Substitutions in a nanobody directed at an HPt domain-containing protein

The target was an HPt domain-containing protein from Thioclava sp. SK-1.

Target sequence: MRCEETVRIDSDRIVALYSQMGQHAAERLMSKAIEDLAVQMVAVDVAIREGRQEAFGRAIDTLIPLATQVGMSKLVRIAQDLRAAVAAQDAVARDALLARLVRIGDRSLSEVWGIQDMSL

Starting nanobody, numbered sequentially along the chain: EVQLVESGGGLVQAGGSLRLSCAASGSIAGSALVGWYRQAPGKQRVVVASITYFGLTFYSNSVKGRFTISRDNAKNTVYLQMNSLKPEDTAVYYCWLLDVNGQRYWGQGTQVTVSS

Backbone model:
């Protein structure tokens, strides 16, 4: 899979978190958020595949704050659009937005790893 | 509960290759993340490579182009092919898995030593 889209990470949120908590605490919080995000990405995909509306709602509404916390603004926008497409019962938009969510979500996790691997 | 058992570590000369295996007692196909970390003497445990639920692979900059992660879901096994090994790759390598409930599992570790 190739991702042609750029991802944007709001580094100001990340820097503020490190300043507020110190490096070790911020790293643990970021690692937890990344892991929770990865779990919610699976939950969104499974809920759509299984047609589980309430499970989808819980997963997407958990995903959005997690993505916001780690500065994944593009992922947040895609997740919001996916939520709207599901609410509108627009299966074509839903399927396209899910595929985009997966591509951008995996790329966004990659970018946050790179930030943690290098000092801010 | 998932148990992870690494194998394939050992002593190798610089420039050589090793293949690590990690056997899981549970399904890795359903996990959110699976991968490899390493810990060099006196250093923190750091990520080496991972595979997402969706099959995308990820490498730290220090190993890109030399290491390849793969998985065999039918065998519940994750592999790390390590080529062009350098003395700085010397570490204990840990298999790691995050399940869909957010639970982390670690293997016991396997030693990789690269002599100059």
């Amino acid at each position: 899979m190739r991702c042609e889209e750029t991802v944007r990470i709001d580094s100001d949120r990340i820097v503020a978190l490190y300043s507020q908590m110190g490096q070790h605490a911020a790293e643990r919080l970021m690692s937890k958020a990344i892991e929770d995000l990865a779990v919610q990405m699976v939950a969104v995909d499974v809920a759509i595949r299984e047609g589980r509306q309430e499970a989808f709602g819980r997963a997407i509404d958990t995903l959005i704050p997690l993505a916001t916390q780690v500065g994944m603004s593009k992922l947040v926008r895609i997740a919001q659009d996916l939520r709207a497409a599901v609410a509108a019962q627009d299966a074509v938009a839903r399927d396209a937005l899910l595929a985009r969510l997966v591509r951008i979500g995996d790329r966004s996790l990659s970018e946050v790893w790179g930030i943690q691997d290098m000092s801010l | 509960e998932v148990q992870l058992v690494e194998s394939g570590g050992g002593l190798v000369q610089a420039g050589g290759s090793l293949r690590l295996s990690c056997a899981a007692s549970g399904s890795i196909a359903g996990s959110a993340l699976v991968g490899w970390y390493r810990q060099a003497p006196g250093k923190q445990r750091v990520v080496v490579a991972s595979i997402t639920y969706f099959g995308l692979t990820f490498y730290s900059n220090s190993v890109k182009g030399r290491f390849t992660i793969s998985r065999d879901n039918a065998k519940n096994t994750v592999y790390l092919q390590m080529n062009s090994l350098k003395p700085e790759d010397t570490a204990v390598y840990y298999c790691w898995l995050l399940d869909v409930n957010g639970q982390r599992y670690w293997g016991q570790g396997t030693q990789v030593t690269v002599s100059s």

All structures, and all gains, losses and ties in affinity, were computed rather than measured.

Round 1. Variant p.Ser50Asp/p.Leu56Tyr/p.Leu98Phe/p.Gly102Leu → large predicted affinity loss. In the starting binder, CDR2 Leu56 lay against target Asp106 and CDR3 Leu98 against target Glu35 and Val39, while Ser50 and Gly102 only grazed the target. The variant could not be placed reliably, so no single substitution could be blamed. The starting design remained the running best.

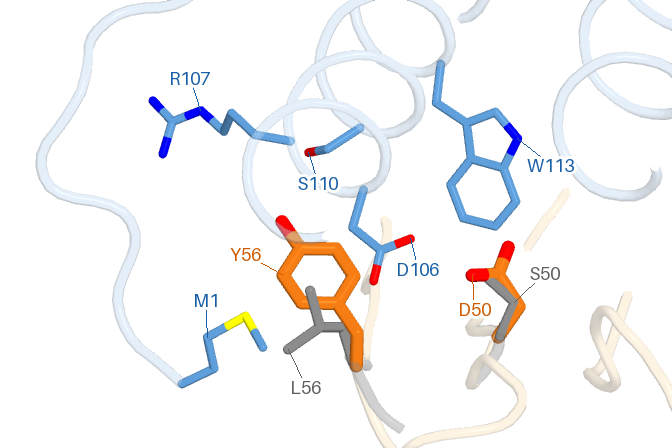
Substitutions p.Leu56Tyr/p.Ser50Asp, laid onto the earlier design's pose near target Asp106 and Trp113, with old side chains gray, new ones orange and target residues blue. The close-ups each come from a single predicted structure, whose polar contacts are dashed; some don't hold up in repeat predictions, and the text doesn't count them.

Round 2. Consider p.Val100Ile. Relative to the running best, predicted affinity was neither raised nor lowered. Both side chains at this CDR3 position rested on target Val42, and the extra methylene found no new partner. Valine was retained.

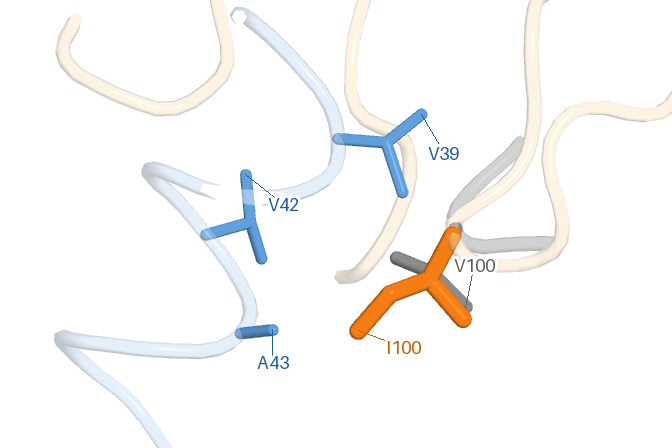
Substitution p.Val100Ile beside target Val39, Val42 and Ala43.

Round 3. p.Phe54Pro/p.Leu56Met/p.Leu98Ile/p.Gly102Tyr: a much worse binder in the prediction. The binder's CDR2 Phe54 had covered target Met41, Asp45 and Val102. Proline removed that ring and would restrict the loop backbone, a plausible cost, but with four substitutions and no dependable pose the cause stayed open. None was kept.

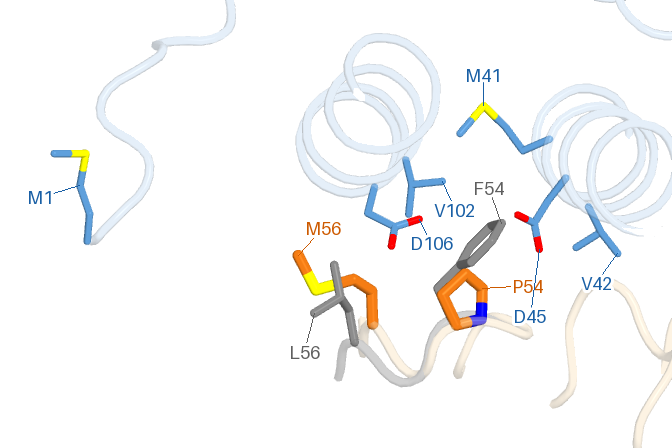
Substitutions p.Phe54Pro/p.Leu56Met near target Met41, Asp45, Val102 and Asp106.

Round 4. Variant p.Leu33Phe/p.Ser50Asp/p.Tyr53Arg/p.Leu98Met → large predicted affinity loss. The binder's CDR1 Leu33 had touched target Ala38, and its CDR2 Tyr53 had leaned on target Val42. Arginine might have suited that nonpolar neighbor poorly, although the modelled complex was too uncertain to show this. The set was discarded.

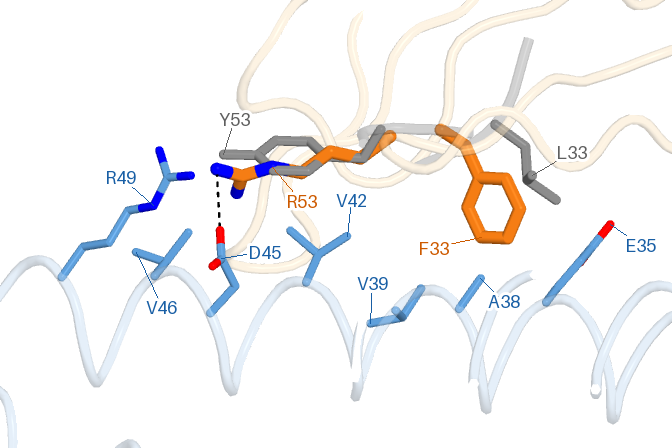
Substitutions p.Tyr53Arg/p.Leu33Phe near target Ala38, Val42 and Asp45.

Round 5. Consider p.Phe54Trp. Predicted affinity was lowered relative to the running best. The indole kept contact with target Met41 and Val102 and reached Val42, but left Asp45. This mostly hydrophobic site between helices appeared to fit a phenyl ring better than a larger one, and Phe54 stayed in the binder.

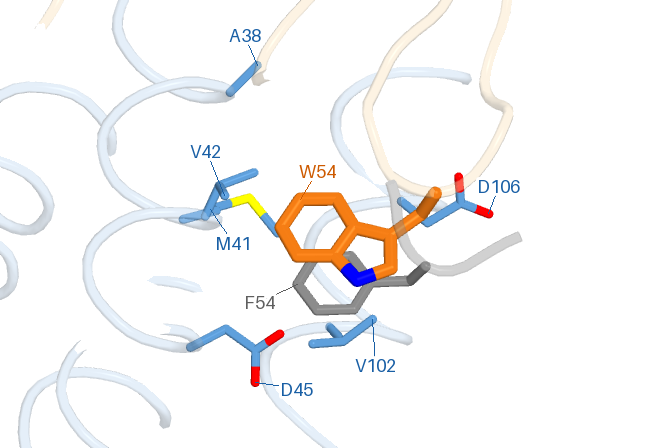
Substitution p.Phe54Trp among target Met41, Val42, Asp45 and Val102.

Round 6. p.Arg104Trp: predicted to be a far poorer binder. Arg104, in CDR3, had formed a salt bridge with target Glu35, and the variant yielded no trustworthy binding arrangement. The substitution both removed a charge and introduced a bulky, rigid ring, and this round could not separate the two effects. It was dropped.

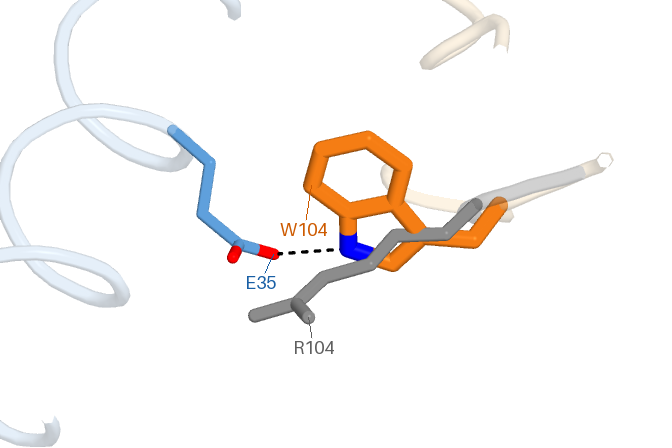
Substitution p.Arg104Trp beside target Glu35.

Round 7. Variant p.Thr52Val/p.Phe54Glu/p.Phe58Tyr/p.Gly102Ser → large predicted affinity loss. In CDR2, Thr52 had hydrogen-bonded to target Asp106, and Phe58 had lain against target Trp113. Valine lacked the hydroxyl for that bond, and glutamate brought a negative charge to a site bordered by target Asp45. Either could have contributed, but no reliable pose emerged, and the running best stood.

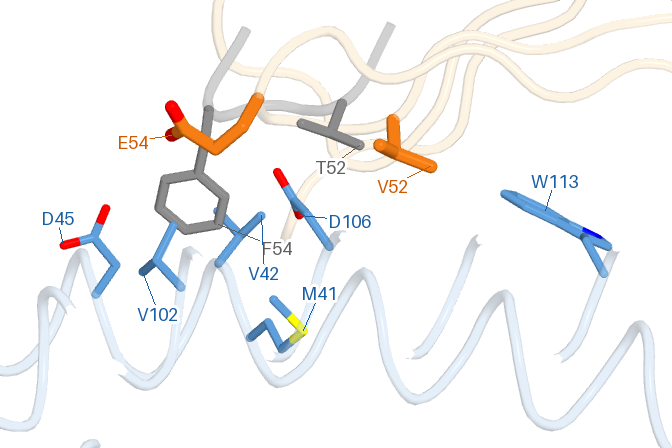
Substitutions p.Phe54Glu/p.Thr52Val near target Met41, Asp45, Val102 and Asp106.

Round 8. Consider p.Leu33Met/p.Tyr53Trp. The binder's predicted affinity fell below that of the running best. Its residue 33 shifted from target Ala38 to Glu35, while Trp53 met target Val42 as tyrosine had. Binder Ala32 and Phe54 also reached Val42, and the backbone of binder Tyr59 hydrogen-bonded to target Trp113. These contacts did not readily explain the loss. Neither substitution was kept.

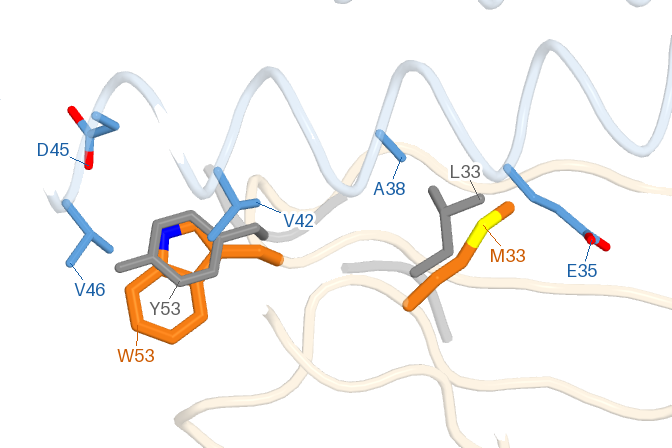
Substitutions p.Tyr53Trp/p.Leu33Met near target Glu35, Ala38 and Val42.

Round 9. p.Leu56Asp/p.Phe58His/p.Leu98Arg/p.Arg104His: a worse binder, as modelled. The binder's His58 hydrogen-bonded to target Trp113, and its Arg98 formed salt bridges with target Glu35 and Asp36. However, Arg98 also approached target Lys32, the new Asp56 sat close to target Asp106, and His104 made only marginal contact with Glu35. Repulsion between like charges may have outweighed the new pairings. The variant was set aside.

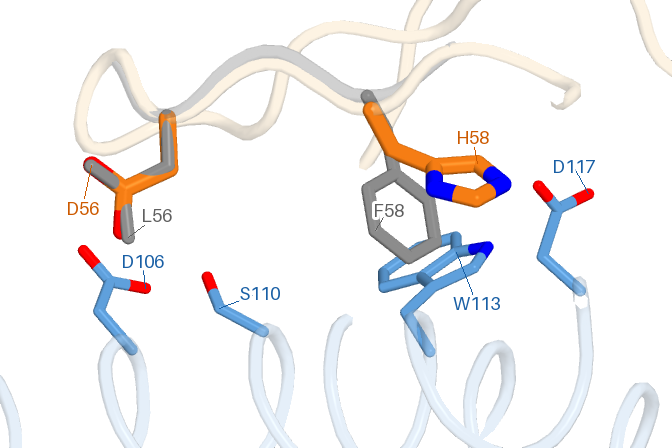
Substitutions p.Phe58His/p.Leu56Asp near target Asp106 and Trp113, with the old binder laid onto the new pose.

Round 10. Variant p.Thr52Ser → predicted affinity gain. Serine preserved the hydrogen bond to target Asp106 while giving up threonine's packing against it. In the binder's framework, the Asn61 backbone acquired a hydrogen bond to target Asp117. A small shift in seating may therefore have been responsible, since the local contacts alone did not account for the gain. This variant became the running best.

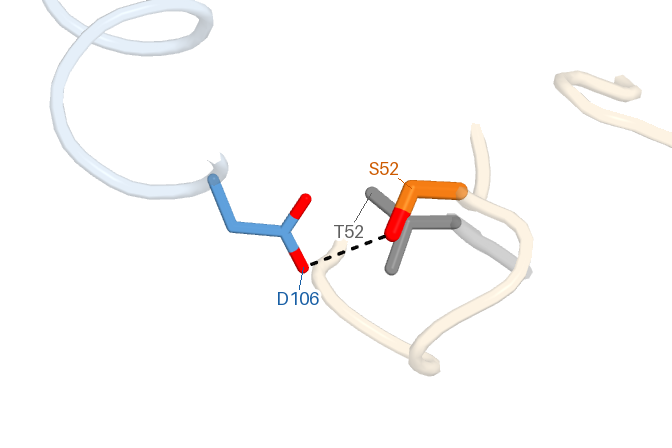
Substitution p.Thr52Ser beside target Asp106.

Round 11. Consider p.Leu56Thr/p.Phe58Met. Relative to the running best, predicted affinity was raised. Where leucine had merely rested against target Asp106, Thr56 added a hydrogen bond, giving the carboxylate a second hydroxyl partner. The flexible Met58 kept phenylalanine's contacts with target Ser110 and Trp113 and extended to Leu109. Binder Ser60 also met target Asp117, and binder Asn61 bonded to the backbone of target Gly114. Both substitutions were carried forward, their separate contributions unresolved.

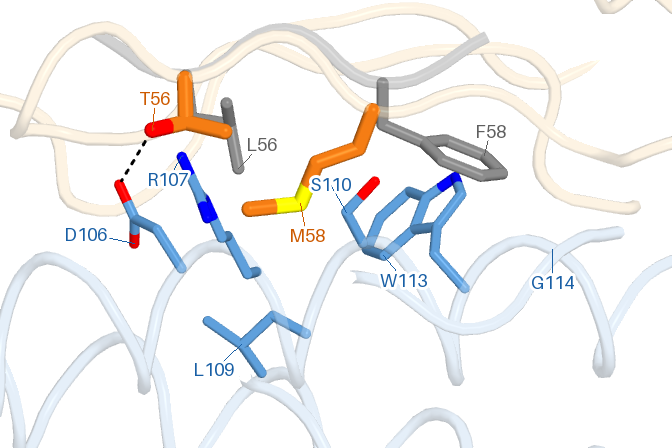
Substitutions p.Phe58Met/p.Leu56Thr near target Asp106, Leu109, Ser110 and Trp113.

Round 12. p.Ala32Pro/p.Val100Ile: no change in predicted binding. In CDR1, alanine had by now touched only target Val39, whereas proline spanned Ala38, Val39 and Val42. Ile100 again matched valine on target Val42. Binder Leu33 and Ser60 lost their contacts, and binder Asn61 exchanged its bond to target Gly114 for one to Asp117. The gains and losses apparently balanced, and the pair was not adopted.

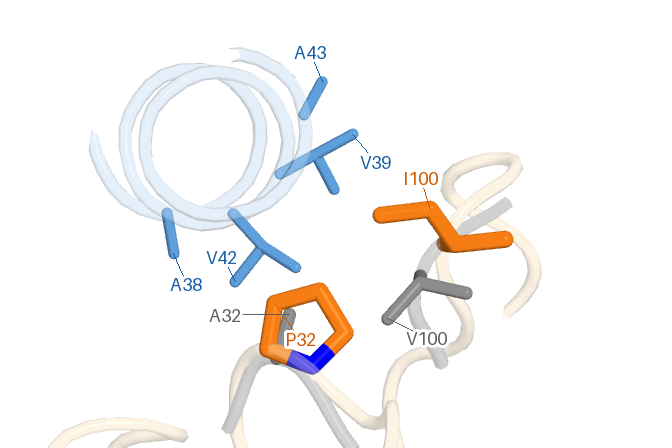
Substitutions p.Ala32Pro/p.Val100Ile near target Ala38, Val39 and Val42.

Round 13. Variant p.Ala32Pro/p.Ser52Thr/p.Gln103Asn/p.Arg104Ser → predicted affinity gain. The binder's Pro32 again spanned target Ala38, Val39 and Val42, and the restored Thr52 both bonded to and packed against target Asp106. Binder Ser50 gained a hydrogen bond to target Trp113, while Leu33, Ser60 and Asn61 lost the same contacts as in round 12. In CDR3, residue 103 had no stable target contact before or after, and Ser104 gave up the salt bridge with target Glu35. That bridge was thus dispensable here, suggesting that tryptophan's bulk had mattered in round 6. No substitution could be credited alone, and all four entered the running best.

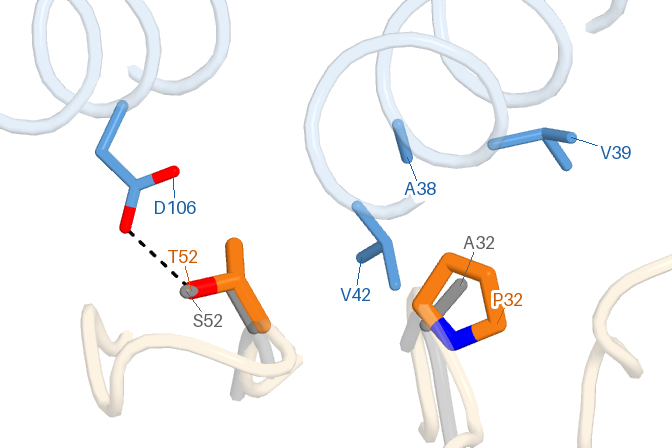
Substitutions p.Ala32Pro/p.Ser52Thr near target Ala38, Val39, Val42 and Asp106.

Round 14. Consider p.Pro32Val/p.Thr52Lys. Predicted affinity was sharply lowered relative to the running best. Val32 reproduced proline's contacts. Lys52, despite its complementary charge, lost the hydrogen bond to target Asp106 and bonded to target Ser110 instead. Binder Ser50 came away from target Trp113, and binder Phe54 from Asp106. The long lysine chain was the likelier cause, though it was not tested alone. Both substitutions were rejected.

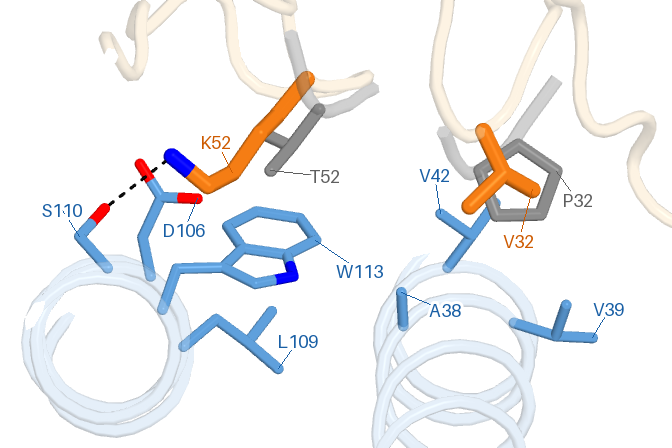
Substitutions p.Pro32Val/p.Thr52Lys near target Val39, Val42, Asp106 and Ser110.

Round 15. p.Phe54Arg/p.Tyr59Trp: a weaker binder by prediction. The binder's Phe54 had contacted target Met41, Val42, Asp45, Val102 and Asp106, but arginine retained only the last two and formed no salt bridge. In CDR2, Trp59 made a backbone hydrogen bond to target Trp113, which tyrosine had only brushed. Binder Tyr53 gained a bond to target Asp45, and binder Ser50 lost its bond to Trp113. Reduced hydrophobic coverage probably dominated, and the running best was unchanged.

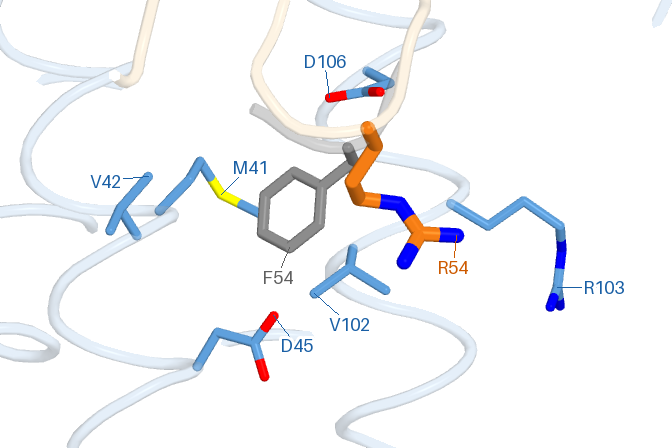
Substitution p.Phe54Arg near target Met41, Val42, Asp45, Val102 and Asp106.

Round 16. Variant p.Phe54Ile → predicted affinity loss. Like arginine, isoleucine reached only target Val102 and Asp106, and a new hydrogen bond from binder Tyr53 to target Asp45 did not compensate. Together with the tryptophan result, this suggested that the site rewarded the size and flat shape of phenylalanine as well as its hydrophobicity. Phenylalanine was retained.

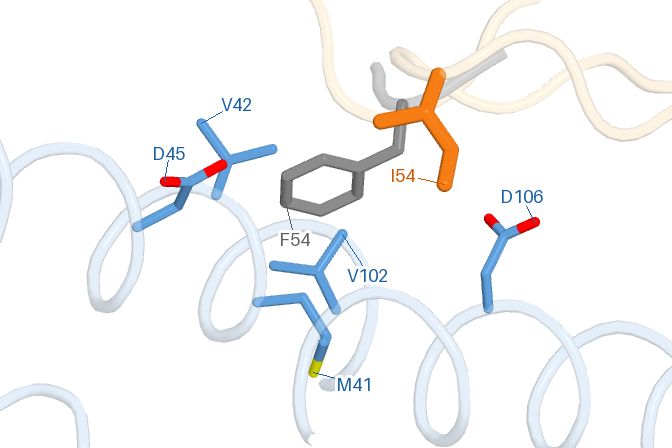
Substitution p.Phe54Ile among target Met41, Val42, Asp45, Val102 and Asp106.

Round 17. Consider p.Thr56Gly/p.Met58Leu. Against the running best, predicted affinity was lowered. Gly56 bonded to target Asp106 through its backbone but offered no side-chain packing, while Leu58 touched the same target residues as methionine. Binder Ser50 lost its hydrogen bond to target Trp113, and binder Phe54 its contact with Asp106. Weaker support around Asp106 was a plausible explanation, although leucine could have contributed. The pair was not kept.

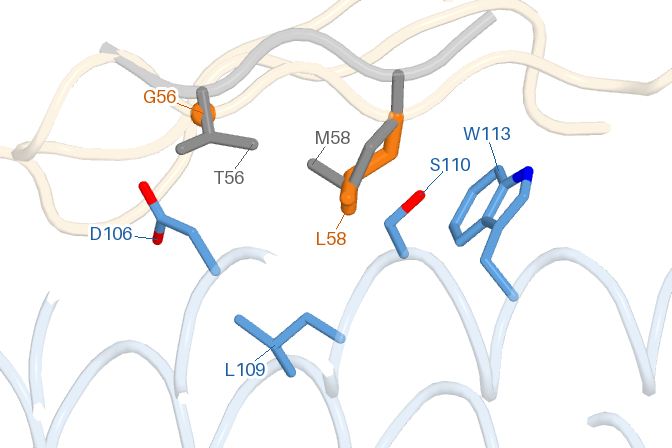
Substitutions p.Met58Leu/p.Thr56Gly near target Asp106, Leu109, Ser110 and Trp113.

The best design overall came from round 13 and differed from the start by p.Ala32Pro/p.Leu56Thr/p.Phe58Met/p.Gln103Asn/p.Arg104Ser. It was predicted to bind far better than the starting nanobody, and its interface was modelled with confidence.

Final sequence: EVQLVESGGGLVQAGGSLRLSCAASGSIAGSPLVGWYRQAPGKQRVVVASITYFGTTMYSNSVKGRFTISRDNAKNTVYLQMNSLKPEDTAVYYCWLLDVNGNSYWGQGTQVTVSS

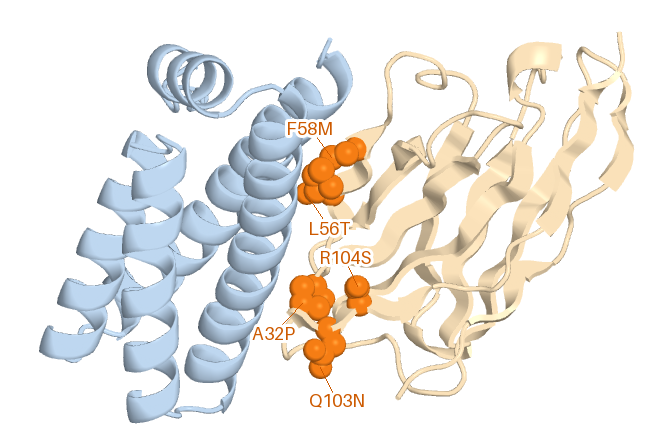
The whole final complex, with the target pale blue, the binder pale orange and the side chains that differ from the start as orange spheres.

On this helical target, the predictions favored an interface carried mainly by CDR2. Phenylalanine at binder position 54 best suited the site formed by target Met41, Val42, Asp45, Val102 and Asp106. Target Asp106 was well served by short hydroxyl side chains, with threonine or serine at binder position 52 and threonine at 56. The favored design laid Met58 across target Leu109, Ser110 and Trp113, flanked Trp113 with Ser50 and framework Val47, and bonded framework Asn61 to target Asp117. Its Pro32, Tyr53, Trp96 and Leu98 supplied largely nonpolar packing along the target helix running from Glu35 to Val42.

The predictions argued against replacing binder Phe54 or placing tryptophan at position 104, where serine was tolerated without a salt bridge. Less directly, because the evidence came from combined substitutions, they disfavored lysine at binder position 52, aspartate or glycine at 56, and arginine at 98 near target Lys32.